Biochemist: Which surface of the target does this nanobody cover?

Structural biologist: The target is the ribonuclease P protein component from the Microgenomates group. The nanobody covers part of a helix near the C-terminus, the tail beyond it and a neighbouring loop. All the structures and outcomes here are computed predictions, untested at the bench.

Biochemist: The target sequence is: MLPRCHRLPSFDTRQVLRAGKRITDNNMQLIYQPAHVSGNRFAFVVGTRVDKRATVRNRVRRLLRESVQHSIPSLIGSWDVVVIAKKPFIGQNQKDVEQEIRDMFIRGKLVSPISGTL

The starting binder is: QVQLVETGGGLVQPGGSLRLSCTASGFTFNDYVSNWVRQAPGKGLEWLSGIDDSDGTTYYADSVKGRFTISRDNAKNTLYLQMNSLQPDDTAVYFCAKVRLYYEGGRYYFDKKIYWGQGTQVTVSS

Modelled complex:
Amino acid sequence: MLPRCHRLPSFDTRQVLRAGKRITDNNMQLIYQPAHVSGNRFAFVVGTRVDKRATVRNRVRRLLRESVQHSIPSLIGSWDVVVIAKKPFIGQNQKDVEQEIRDMFIRGKLVSPISGTL
Amino acid sequence: QVQLVETGGGLVQPGGSLRLSCTASGFTFNDYVSNWVRQAPGKGLEWLSGIDDSDGTTYYADSVKGRFTISRDNAKNTLYLQMNSLQPDDTAVYFCAKVRLYYEGGRYYFDKKIYWGQGTQVTVSS
Repeated sequence: MLPRCHRLPSFDTRQVLRAGKRITDNNMQLIYQPAHVSGNRFAFVVGTRVDKRATVRNRVRRLLRESVQHSIPSLIGSWDVVVIAKKPFIGQNQKDVEQEIRDMFIRGKLVSPISGTL
Repeated sequence: QVQLVETGGGLVQPGGSLRLSCTASGFTFNDYVSNWVRQAPGKGLEWLSGIDDSDGTTYYADSVKGRFTISRDNAKNTLYLQMNSLQPDDTAVYFCAKVRLYYEGGRYYFDKKIYWGQGTQVTVSS
């Protein structure tokens, strides 16, 4: 579970979904915009189109949350972010999902290579 | 052989300004992110700002946003940091650094190899 300071409230989630920049790959969509508060906040959307089974959706949600948590130290600036799963991540472990999340953050220009090293 | 050389450091009074330069040589590609990093006395490294060499996108740490401006001159292979409203806690050795961003296996990765300059001292004191 992400700390409370990194959880995006429902109202702000709707604002990001309406107006945020969008980046998509085969497994997920990233929607993001500058935050009005200091810090980075996230919401994770894993719908029944990913899988009908709650156990699969909960695993996907956990993989996304943990992958994002590991990337937070590398983020530049303050962002509101929604991560939408498109597929159930079959055969992918946390390392695989984390690399995909980092790729999405690089493409969205949310990270710098040096900030994550320090 | 690649090289980064910083210049422009020195002594400045609080509220003053400095412009740092970093001249790059030997880099044959433009797929780097160029960065400024500082190390204050007795502290670790602090990333300040970066610029994507290929598309010019700029990045700033919250601590310097609004006071520092990163830029580059492609014709001179030179990276700049304009520092305004300097305060004593900006005293540090300032480094430029380059990291390659490459595309492999359908994904973007930052190279683990970081190229560093030797640094330039900035001292903010009355």

Numbering runs sequentially along each chain, not by an antibody scheme. Do the binder substitutions L101W and Y108I, both in CDR3, affect binding?

Structural biologist: They seem to: predicted binding weakens greatly. In the starting design, L101 grazes target I106, while Y108 lies against target I106 and R107 and makes a backbone hydrogen bond to target D103. The mutant cannot be placed reliably on the target, and either substitution could be responsible. The starting design remains the running best.

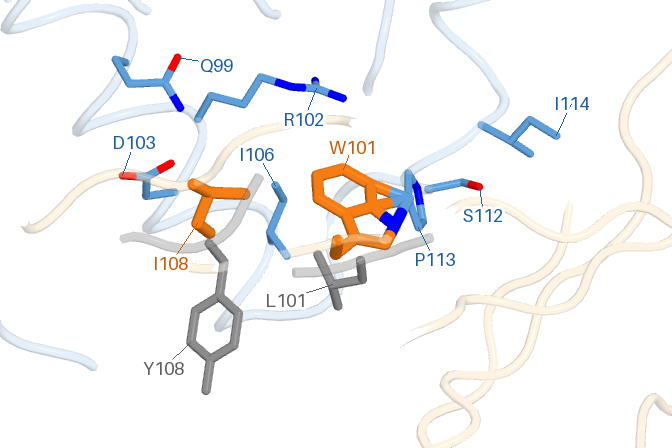
L101W and Y108I near target D103, I106 and P113, with old side chains gray, new ones orange and target residues blue. The close-ups each come from a single predicted structure, whose polar contacts are dashed; a bond that most other predictions lack is treated as absent in the text.

Biochemist: What affinity change is expected for F29S, in CDR1?

Structural biologist: A predicted increase, so this mutant becomes the running best. Neither phenylalanine nor serine touches the target consistently here, so the contacts don't explain the gain.

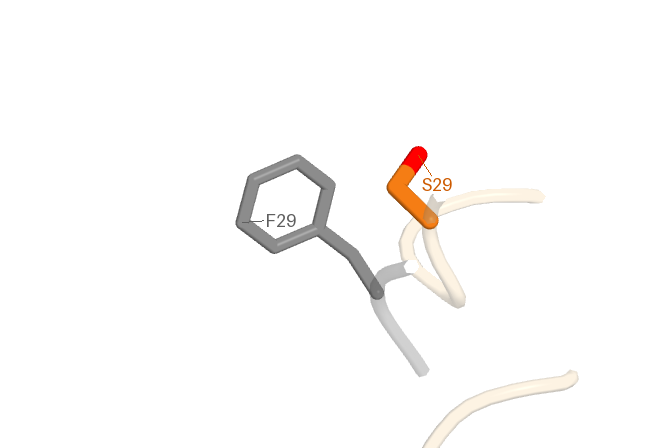
F29S, with no target residue close enough to draw.

Biochemist: How does predicted affinity respond to F110L, in CDR3?

Structural biologist: It falls sharply, and F110 stays. Its ring rests on target I106 and P113, spanning helix and tail, whereas the leucine mutant has no dependable binding position. Leucine is also hydrophobic, but probably lacks the broad, flat surface to cover both.

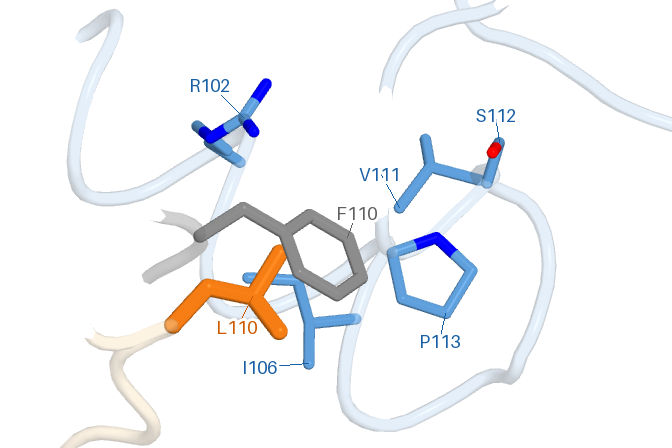
F110L beside target I106, V111 and P113.

Biochemist: Would you call D52N with Y59L, both in CDR2, beneficial, detrimental or neutral?

Structural biologist: Strongly detrimental in the prediction, so the pair is dropped. Binder D52 has no regular partner, while Y59 sits against target I76 and K109. With both replaced, the arrangement of the complex becomes uncertain, and I can't separate their effects.

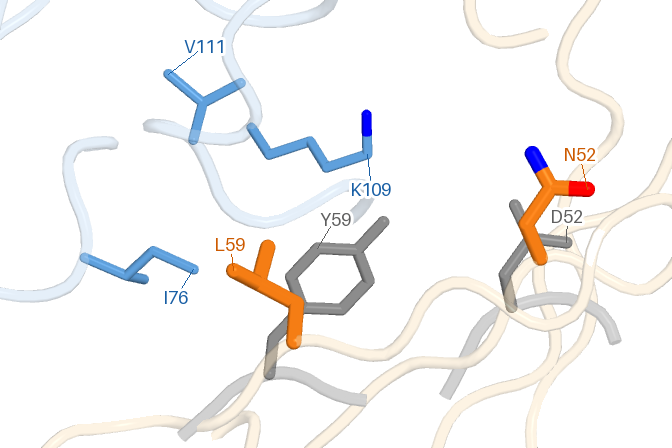
D52N and Y59L with target I76, K109 and V111.

Biochemist: Any binding penalty from D52N alone?

Structural biologist: None predicted, and no bonus either, so the running best is unchanged. Asparagine, like aspartate, makes no lasting contact, though binder Y109 now reaches target Q99. The previous loss therefore seems to involve Y59L, alone or combined with D52N.

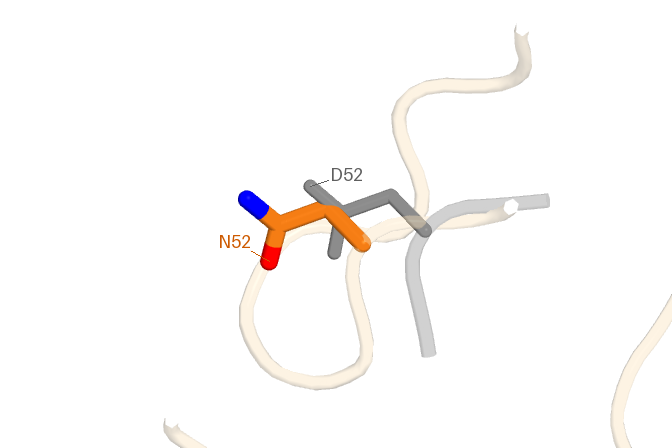
D52N, with no target residue near enough to show.

Biochemist: Does D52Y, together with K112T in CDR3, make the association less stable?

Structural biologist: No, the modelled association becomes more stable, and both join F29S in the running best. Unlike aspartate, Y52 leans on target K109, and an aromatic ring suits the hydrocarbon stretch of a lysine. Binder position 112 has no consistent contact before or after. Binder Y109 again meets target Q99, but that also happens in the neutral D52N mutant. Y52 is the likelier contributor, although this pair doesn't isolate it.

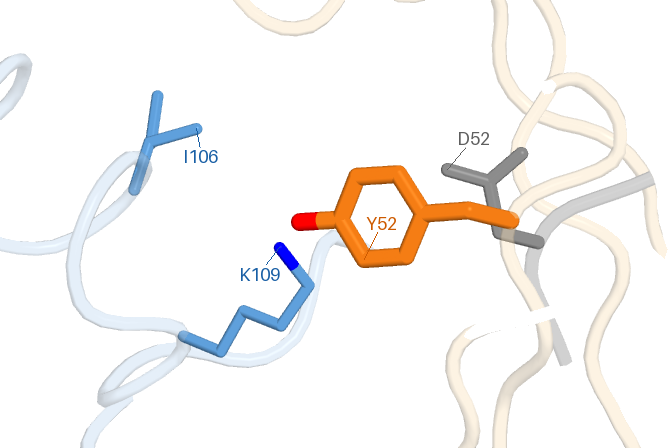
D52Y beside target I106 and K109.

Biochemist: Tell me whether V33W, in CDR1, affects binding.

Structural biologist: It appears to: predicted binding is far weaker, so valine stays. V33 fits against target P113, and the tryptophan mutant yields no trustworthy complex. My inference is that the bulky indole leaves too little room for the target's tail.

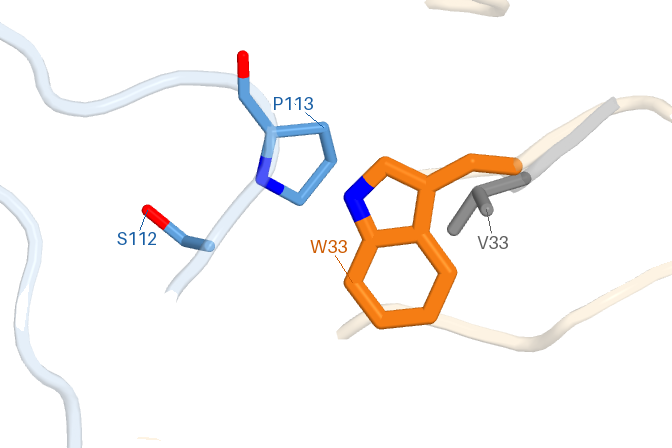
V33W, laid onto the earlier design's pose, with target S112 and P113.

Biochemist: What should I expect for affinity from Y59L paired with I114V in the binder's CDR3?

Structural biologist: A computed increase, and both are carried forward. In the design they modify, Y59 touches only target I76, whereas L59 touches target I76 and K109. Binder V114 keeps the contact that isoleucine makes with target I114. Elsewhere, binder N35 and W47 gain target P113, and W47 also gains target L118. Binder V37, V99 and Y109 lose target I114, P113 and Q99, respectively.

The smaller side chains may let the tail settle differently, but neither can take sole credit. Since Y59L fares badly alongside D52N, its effect seems to depend on the residues that accompany it.

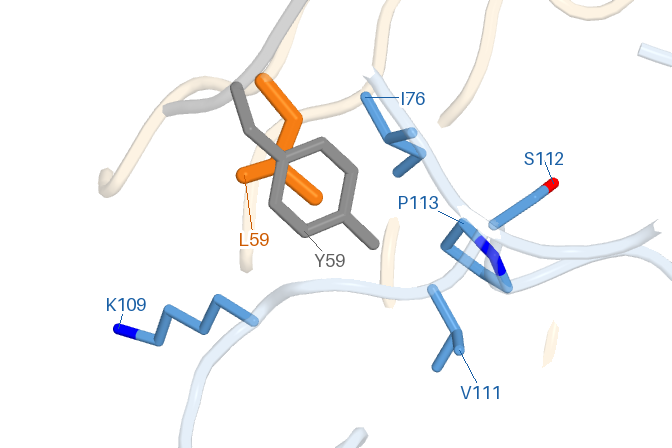
Y59L with target I76, K109 and P113.

Biochemist: Describe the change in predicted affinity from Y52T.

Structural biologist: It falls steeply, and Y52 is retained. Threonine gives up the ring's contact with target K109. The salt bridge from binder D55 to that lysine also disappears, as does the contact between binder W47 and target L118. This mutant isolates the tyrosine's importance in the running best, where it may hold the lysine in position for D55.

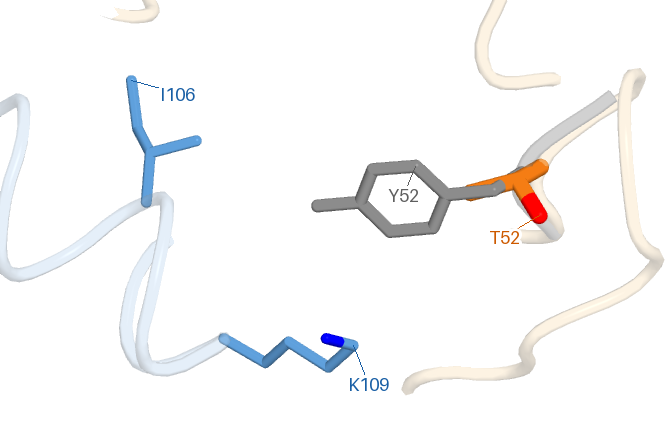
Y52T beside target I106 and K109.

Biochemist: Which label fits V33S with R107K in the binder's CDR3: beneficial, detrimental or neutral?

Structural biologist: Detrimental, as modelled, and neither is kept. S33 still touches target P113. Binder R107 runs along target Q99, E100 and D103, forming a salt bridge with E100. Lysine stays against E100 and D103 but loses Q99 and the bridge, and binder W47 loses target L118. Arginine's longer reach and broad charged group may suit this acidic patch better, though a polar serine against proline could also cost something.

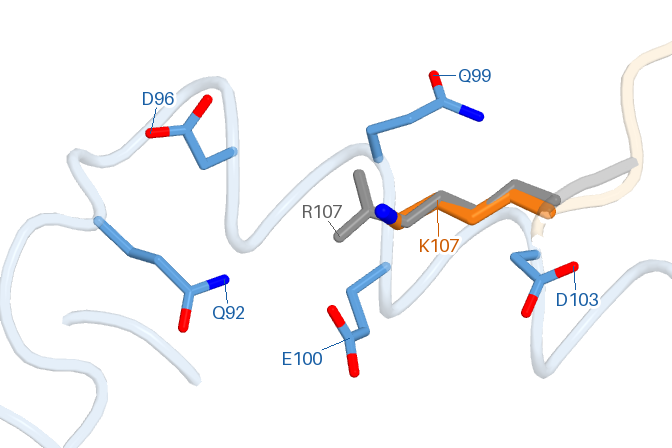
R107K with target Q99, E100 and D103.

Biochemist: Is there a binding penalty for Y108K?

Structural biologist: Yes, a large predicted penalty, so tyrosine stays. Lysine only brushes target D103, without the backbone hydrogen bond or the packing against target I106 and R107. Target L118 trades binder W47 for L45, and binder V99 regains target P113. A flexible, positive side chain is plausibly a poor match for an isoleucine and a like-charged arginine.

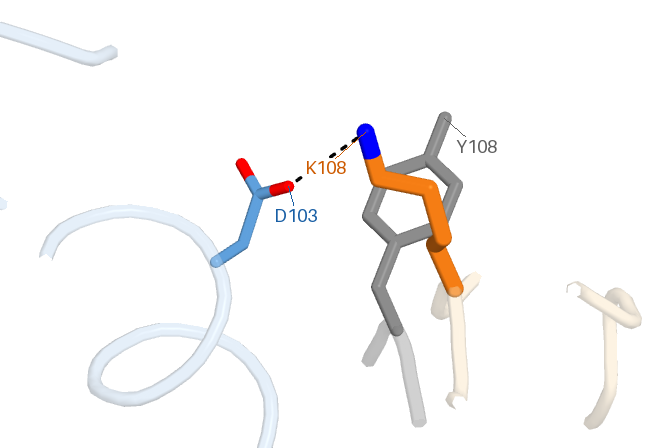
Y108K near target D103, with the old binder laid onto the new pose.

Biochemist: Does Y108I on its own destabilize the association?

Structural biologist: Yes, it is predicted to be less stable, though the loss is smaller than with lysine, and the running best stands. Isoleucine keeps the backbone hydrogen bond and nestles against target D103, I106 and R107. Binder R107 gains a salt bridge to target D25, target P113 swaps binder N35 for V99, and binder W47 loses target L118. With the local contacts preserved, the cause is unclear, but a branched side chain may cover this surface less well than a ring.

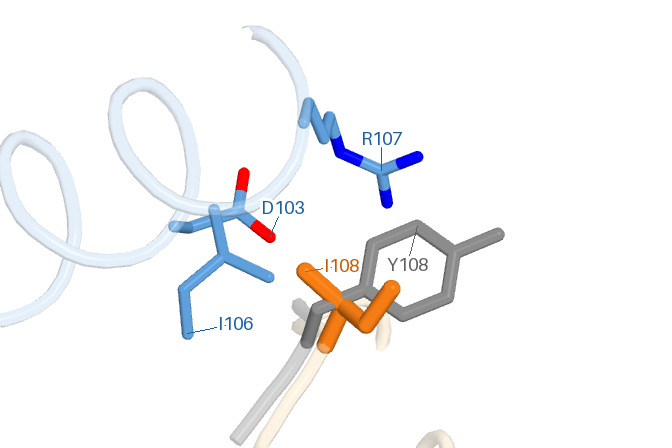
Y108I with target D103, I106 and R107.

Biochemist: Do D55T in CDR2 and G106L in CDR3 together alter binding?

Structural biologist: Apparently so: computed binding weakens, and both are left behind. Threonine removes the salt bridge from D55 to target K109 and finds no steady partner. G106 only skims target D103, while L106 makes a backbone hydrogen bond to target R107. Binder W47 also parts from target L118. The lost charge pair is a plausible cause, but replacing a flexible glycine could matter too.

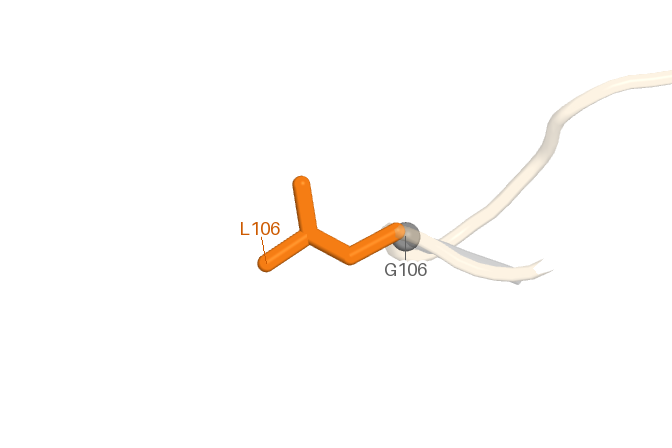
G106L, with no target residue within drawing distance.

Biochemist: What is the expected affinity change for N35S, in CDR1?

Structural biologist: None to speak of, and the running best keeps N35. Asparagine sits against target P113 and I114, which the shorter serine scarcely reaches. Binder V99 picks up target P113 and binder F110 picks up target S112, perhaps compensating. Binder W47 loses target L118 here as well, so that loss alone is unlikely to explain the earlier setbacks.

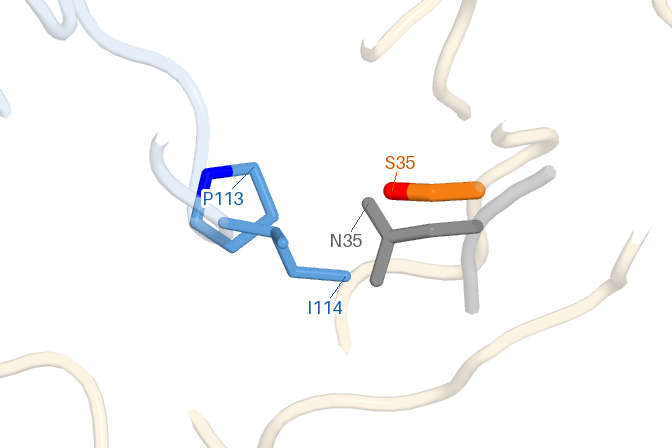
N35S beside target P113 and I114.

Biochemist: What happens to predicted affinity with T57V in CDR2 plus Y108F?

Structural biologist: It holds steady, so the running best is unchanged. Valine contacts target K109 as threonine does. Phenylalanine preserves the backbone hydrogen bond to target D103 and the contacts with target I106 and R107. Each substitution removes a hydroxyl while roughly keeping the shape, which suggests that neither hydroxyl contributes much.

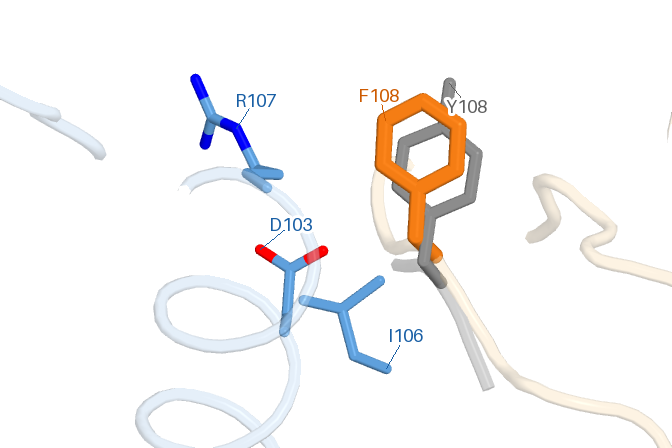
Y108F with target D103, I106 and R107.

Biochemist: Which design is best overall?

Structural biologist: The one carrying F29S, D52Y, Y59L, K112T and I114V. It is predicted to bind far better than the start, with a confidently modelled interface.

Its sequence is: QVQLVETGGGLVQPGGSLRLSCTASGFTSNDYVSNWVRQAPGKGLEWLSGIYDSDGTTLYADSVKGRFTISRDNAKNTLYLQMNSLQPDDTAVYFCAKVRLYYEGGRYYFDTKVYWGQGTQVTVSS

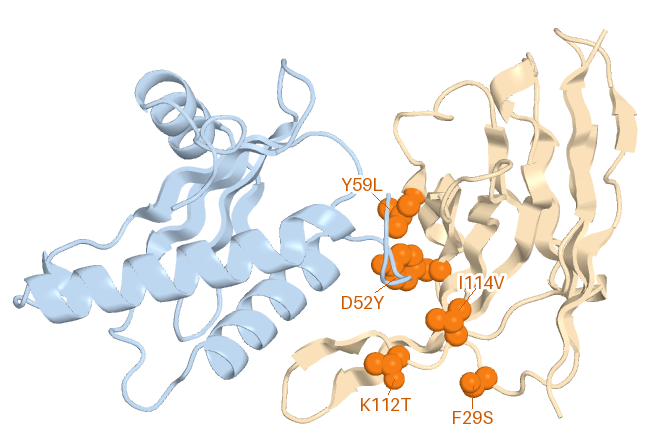
The whole final complex, with the target pale blue, the binder pale orange and side chains that differ from the start as orange spheres.

Biochemist: What does this target want from a binder?

Structural biologist: Along the helix, the predictions favor aromatic rings in CDR3: tyrosine or phenylalanine at binder 108 against target I106 and R107, and phenylalanine at binder 110 across target I106 and P113. Arginine at binder 107 appears preferable opposite target E100, though that rests on a paired substitution.

Around target K109, they favor tyrosine at binder 52 and probably an acidic residue at 55, with threonine or valine at 57. Leucine at binder 59 suits target I76 and K109, at least in the design containing Y52 and V114.

At target P113 and I114 in the tail, the favored design offers compact valines at binder 33, 99 and 114, flanked by framework W47 and W116, and tolerates asparagine or serine at 35.

The predictions argue against great bulk at binder 33, a positive charge at 108, and giving up the rings at 52, 108 or 110.